The target was a minor capsid protein from the Terrabacteria group, possibly a single domain of it. The site lay across several strands and neighbouring loops, where acidic side chains sat among nonpolar and uncharged polar ones.

Target sequence: MLPPVPPYLLPDDMEVRVPVEGERGGCFAEPVAIGHVRFIDQAEVRLGAYVFEEGSKGLVVVDARNSEGAFAVPVGSLLSINGEPEVAVVKSVPYRTYRGAVHHWELEVR

Starting binder, a 113-residue nanobody: QVQLQESGGGLVQPGGSLRLSCAASGTIANRFRMGWYRQAPGKERELVASIFSSGITNYAESVEGRFTISRDNVKNTLYLQMNSLKPEDTAMYYCRDYRTDSWGQGTQVTVSS

The predicted pose of the binder on its target:
């Protein structure tokens, strides 16, 4: 069984705005927080066989156990990582254990 | 850089209340997330509550409903209102600024009859 991502590898915090259906595009729910995540800059492209979307700025790792307030962040959400200007989630990939529980998510952001 | 100083600790009876303060000084550029932690003798330091600049709060399950974290950005002060105190809340309480990973020196809270 793959262990949770250790907390020392999750140095970042973020606020998340999840899109909601509305009469106009661009409507978002009230911001929520996910603590103890990891932003991996696109310049660290040694992510094995991972293929970034065009224009990607990197990945955010959210650990299901050790990231505070973790949830399955949908595509289209806006993230403010460490209070920096928002980036958009363009890909959200769950990685699961043998028993089907989510171990972590990888969020590609642009 | 941020310098942090806690105050407001003391001896209180079970069921009592205390309000902790954390004065922040120096450069305040990194106040995205701040929090309160505590450490009882023989235990590891644990999160009590945290607050983001947007006002979003998180609480440890053991204190939810009894403690309230807040911040006053004009006074550069973080607060922890502690109500319905229990002997299990006895610990040294620390203020943290997450961005700089800065900690205060702590203030002792003792809940004893």

Residues are numbered sequentially along each chain, without an antibody numbering scheme, and all mutations were in the binder. Every structure and outcome here was computed, and none was measured in an experiment.

In the starting model, the binder engaged the target through F32 and R33 of CDR1 and F52, S54 and I56 of CDR2. Each variant was made from, and compared with, the best design so far, called the working design.

S53G, in CDR2, was predicted to make the binder less potent at binding the target. The serine had only grazed target E15, yet the glycine variant could not be placed with confidence. That marginal contact did not explain the loss, although glycine may have loosened the loop.

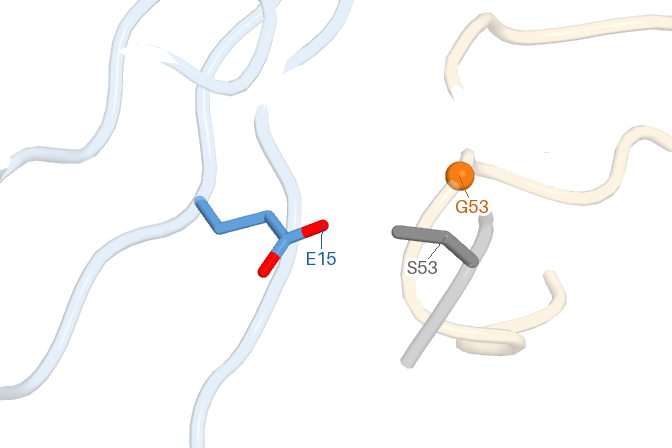
S53G beside target E15, with the old side chain in gray, the new one in orange and target residues in blue. Each close-up shows one of several predicted models, with close polar atoms joined by dashes; the description keeps to bonds found in a majority of the models.

The F32Y variant was expected to associate less readily than the working design. In CDR1, the phenylalanine had rested against target D13, M14, E15, N82 and G83, whereas tyrosine gave no reliable binding mode. The added hydroxyl may have lacked room or a hydrogen-bonding partner.

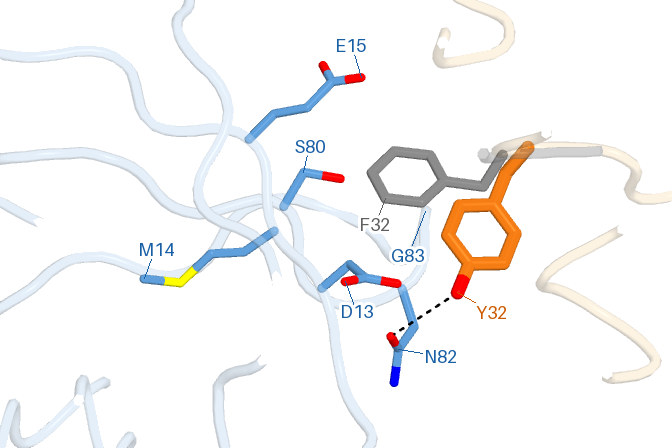
F32Y with target D13, M14, E15, N82 and G83.

For R33S, the computed result was poorer binding. The CDR1 arginine had lain against target D13 and formed salt bridges with both D13 and E68. With serine the arrangement became uncertain, plausibly because a short, neutral side chain could not bridge these carboxylates.

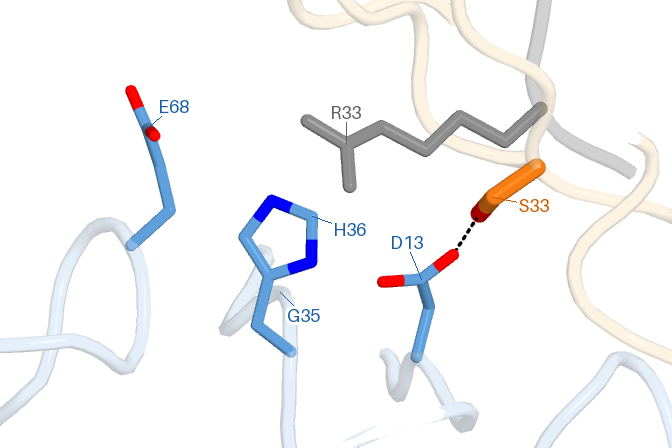
R33S with target D13, G35, H36 and E68.

The I56F form was predicted to grip the target less tightly. The CDR2 isoleucine had nestled against target E15, P31, V32 and A33, but no dependable complex emerged with phenylalanine. Both residues are hydrophobic, so size or shape probably mattered.

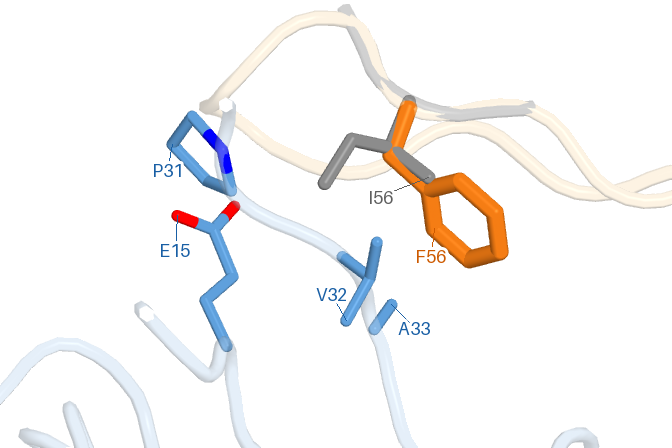
I56F laid onto the earlier design's pose, with target E15, P31, V32 and A33.

The modelled interaction suffered with F32V. The ring's contacts with target D13 to E15, N82 and G83 gave way to an uncertain placement. Valine kept the position nonpolar but was perhaps too small to span strand and loop.

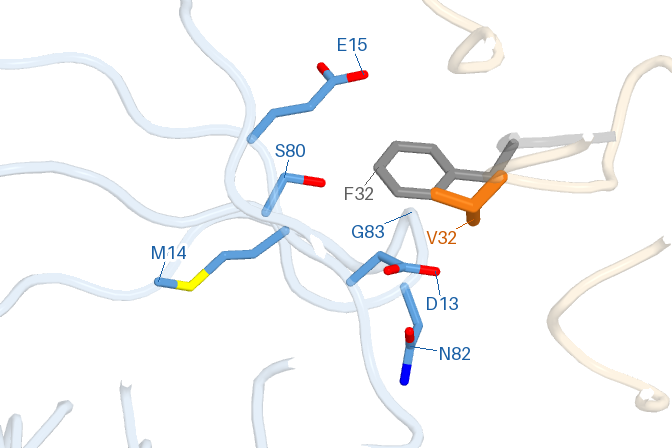
F32V with target D13, M14, E15, N82 and G83.

S54P was expected to render the nanobody a less potent binder. The CDR2 serine had formed a hydrogen bond with target E15, and the proline variant had no well-defined position on the target. Proline lacks a hydrogen-bond donor and may also have distorted the loop.

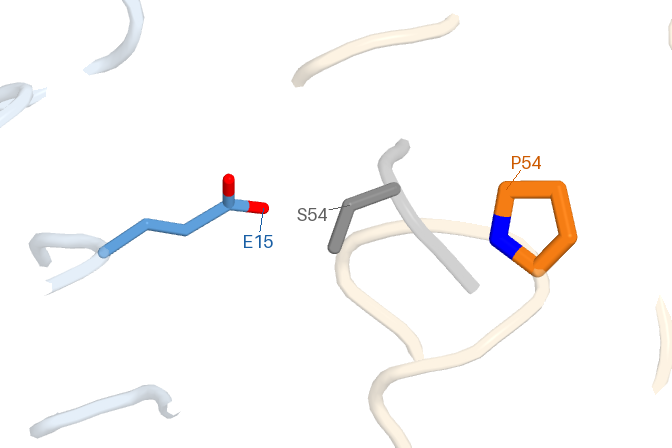
S54P laid onto the earlier design's pose, with target E15.

The F32T variant was predicted to associate less readily. No trustworthy fit replaced the phenylalanine's packing across target D13 to E15, N82 and G83. Threonine resembles valine in shape and presumably also covered too little of this surface.

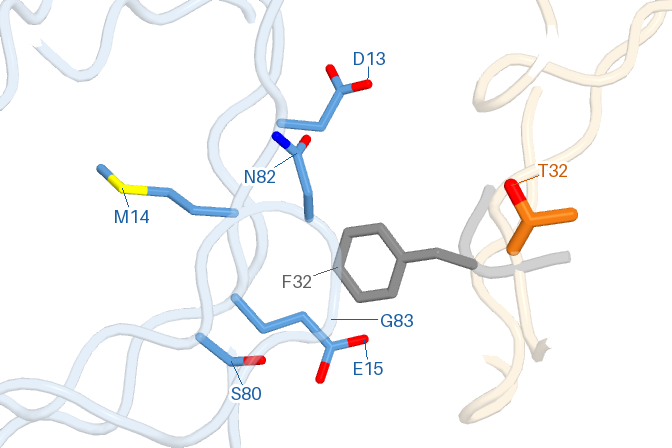
F32T laid onto the earlier design's pose, with target D13, M14, E15, N82 and G83.

For S53D, the prediction was again poorer binding. Serine had sat at the edge of target E15, while aspartate left the binding mode unresolved. Charge repulsion was possible, but the loss with glycine suggested that serine also suited the local loop structure.

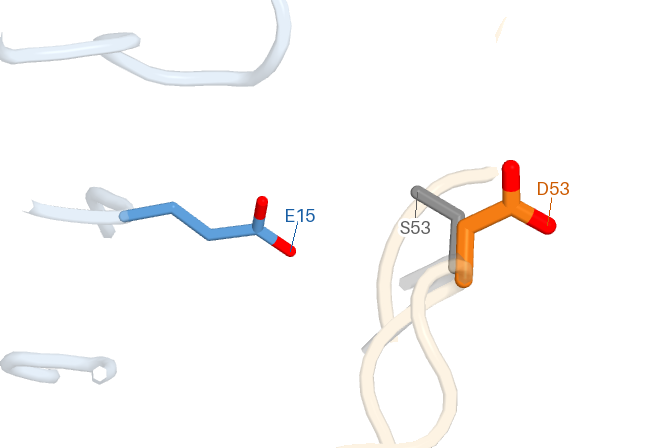
S53D laid onto the earlier design's pose, with target E15.

The Y98F form was computed to grip the target more tightly and became the working design. In CDR3, tyrosine had brushed target D13 and H36, and phenylalanine kept only the faint contact with D13. Next to it, however, binder R99 gained a salt bridge with target D12. The benefit may therefore have been indirect, with removal of the hydroxyl letting CDR3 settle into a position that paired these charges.

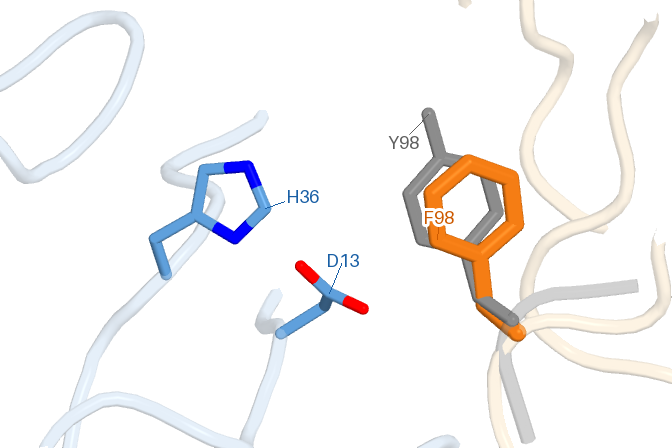
Y98F with target D13 and H36.

The predicted interaction suffered greatly with F52A. This CDR2 ring had packed against target D13, E15 and A33, and the alanine variant could not be positioned reliably. Cutting the side chain to a methyl group probably removed much of the packing in the middle of the site.

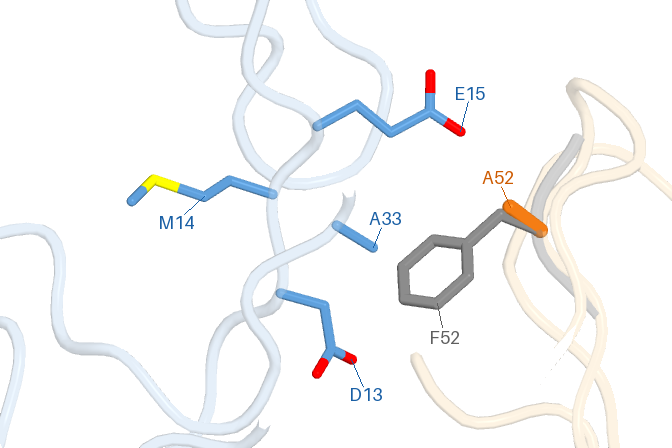
F52A laid onto the earlier design's pose, with target D13, M14, E15 and A33.

N58S was expected to leave the binder about equally potent and was not carried forward. The CDR2 asparagine had only skimmed target E68, and serine made no consistent contact with the target. The amide had apparently contributed little.

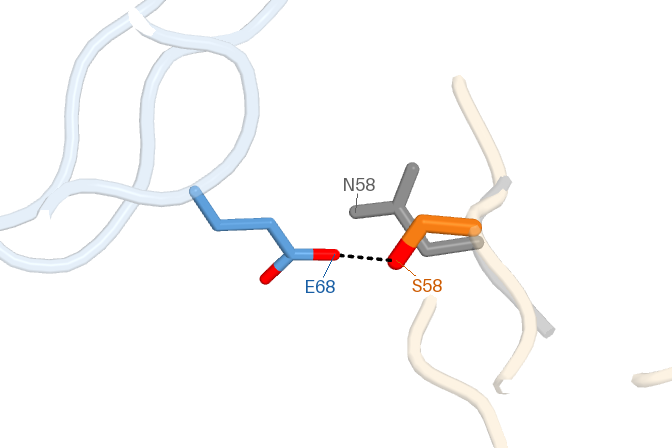
N58S beside target E68.

The F32K variant was predicted to associate far less readily than the working design. Where phenylalanine had covered target D13 to E15, N82 and G83, lysine yielded no convincing complex. Despite the acidic residues nearby, a flexible, positively charged chain seemed a poor substitute for a flat ring.

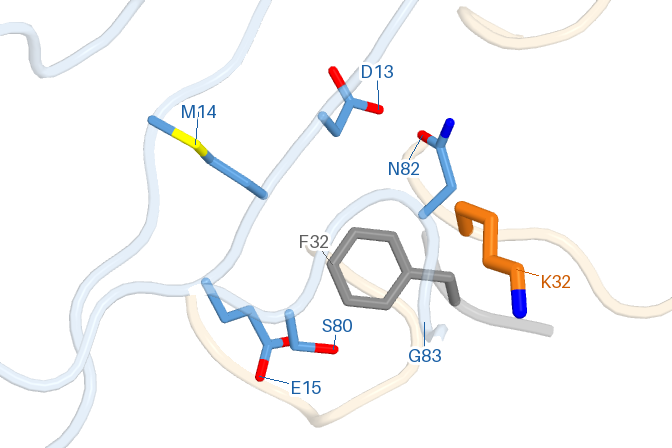
F32K with target D13, M14, E15, N82 and G83.

For S53D, now tested alongside Y98F, the computed result was much poorer binding. The serine's slight contact with target E15 again gave way to an undefined binding mode. The CDR3 mutation evidently did not make aspartate acceptable here.

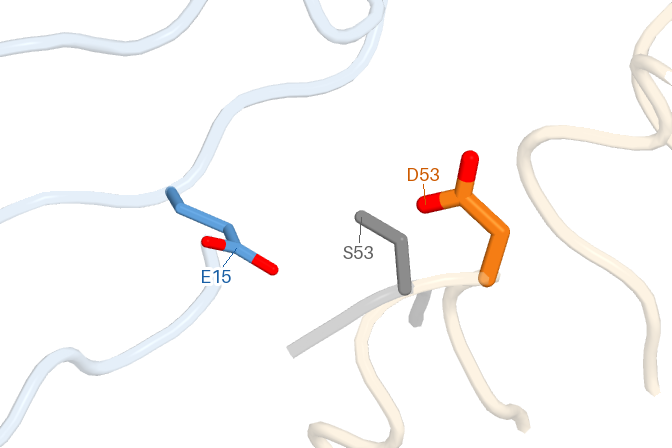
S53D beside target E15.

The F32T form of this working design was expected to grip far less tightly. As before, the ring's packing against target D13 to E15, N82 and G83 had no reliable counterpart with threonine. This supported a need for a broad nonpolar face in both backgrounds.

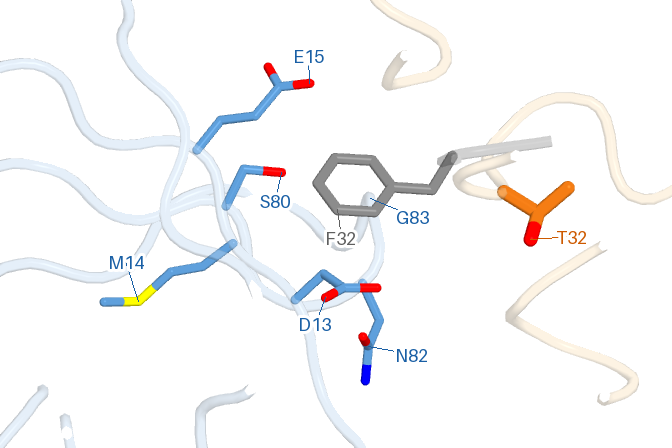
F32T with target D13, M14, E15, N82 and G83.

The modelled interaction suffered severely with S54Y. Serine had hydrogen-bonded to target E15, whereas the tyrosine variant's placement was doubtful. Tyrosine carries its hydroxyl much farther from the backbone, so this result and the proline one together suggested a need for a small donor.

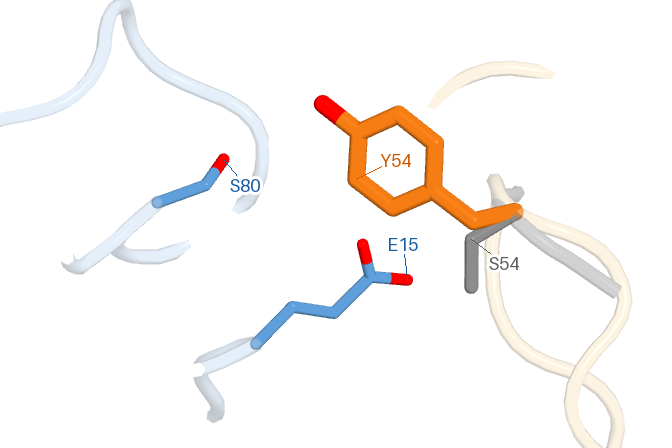
S54Y laid onto the earlier design's pose, with target E15 and S80.

N58L was predicted to make the binder far more potent and was kept. Asparagine had scarcely reached target E68, but leucine packed against both A33 and E68 of the target. Binder framework residue L47 also came to rest against E68. Leucine probably supplied a nonpolar surface, which asparagine and serine lacked, for the alanine methyl group and the aliphatic part of the glutamate.

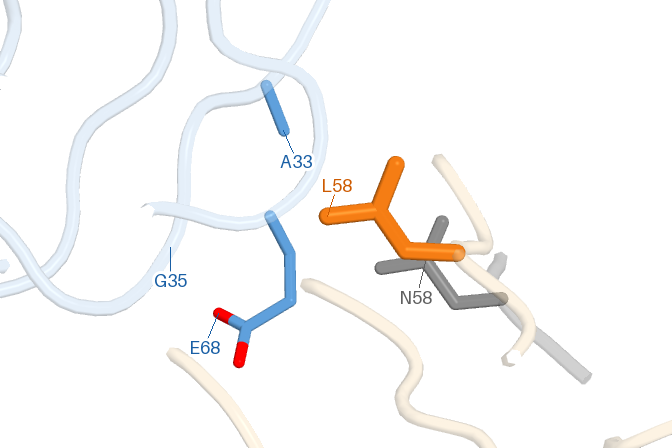
N58L with target A33, G35 and E68.

The best design overall carried Y98F and N58L. Its predicted binding was far better than that of the starting nanobody, and its interface was modelled with moderate confidence.

Final sequence: QVQLQESGGGLVQPGGSLRLSCAASGTIANRFRMGWYRQAPGKERELVASIFSSGITLYAESVEGRFTISRDNVKNTLYLQMNSLKPEDTAMYYCRDFRTDSWGQGTQVTVSS

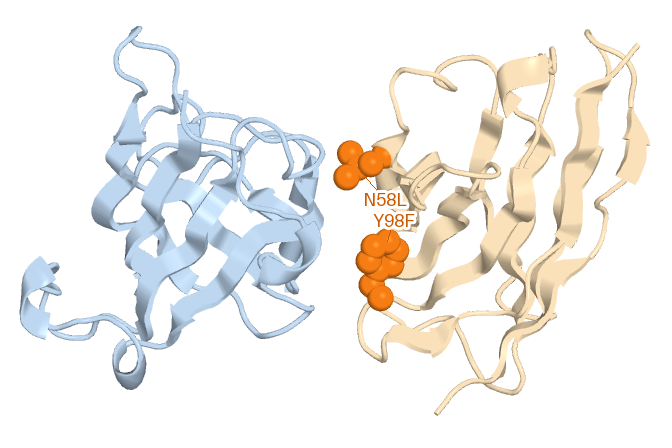
The whole final complex, with the target in pale blue, the binder in pale orange and the side chains that differ from the start as orange spheres.

Taken together, the predictions favored a binder that combined nonpolar packing with well-placed partners for the target's acidic groups. The packing came from binder F32 across target D13 to E15, N82 and G83, binder F52 on target D13, E15 and A33, and binder I56 on target E15 and P31 to A33. Leucine at binder position 58 extended it toward target E68, joined by binder L47. The polar links ran from binder R33 to target D13 and E68, from binder S54 to target E15, and from binder R99 to target D12, the last appearing with phenylalanine at binder position 98.

Within the binder, the predictions argued against smaller, hydroxylated or positively charged replacements for F32, shortening R33 or F52, and enlarging I56 to phenylalanine. They also favored keeping the serines at positions 53 and 54, avoiding glycine or aspartate at the first and proline or tyrosine at the second.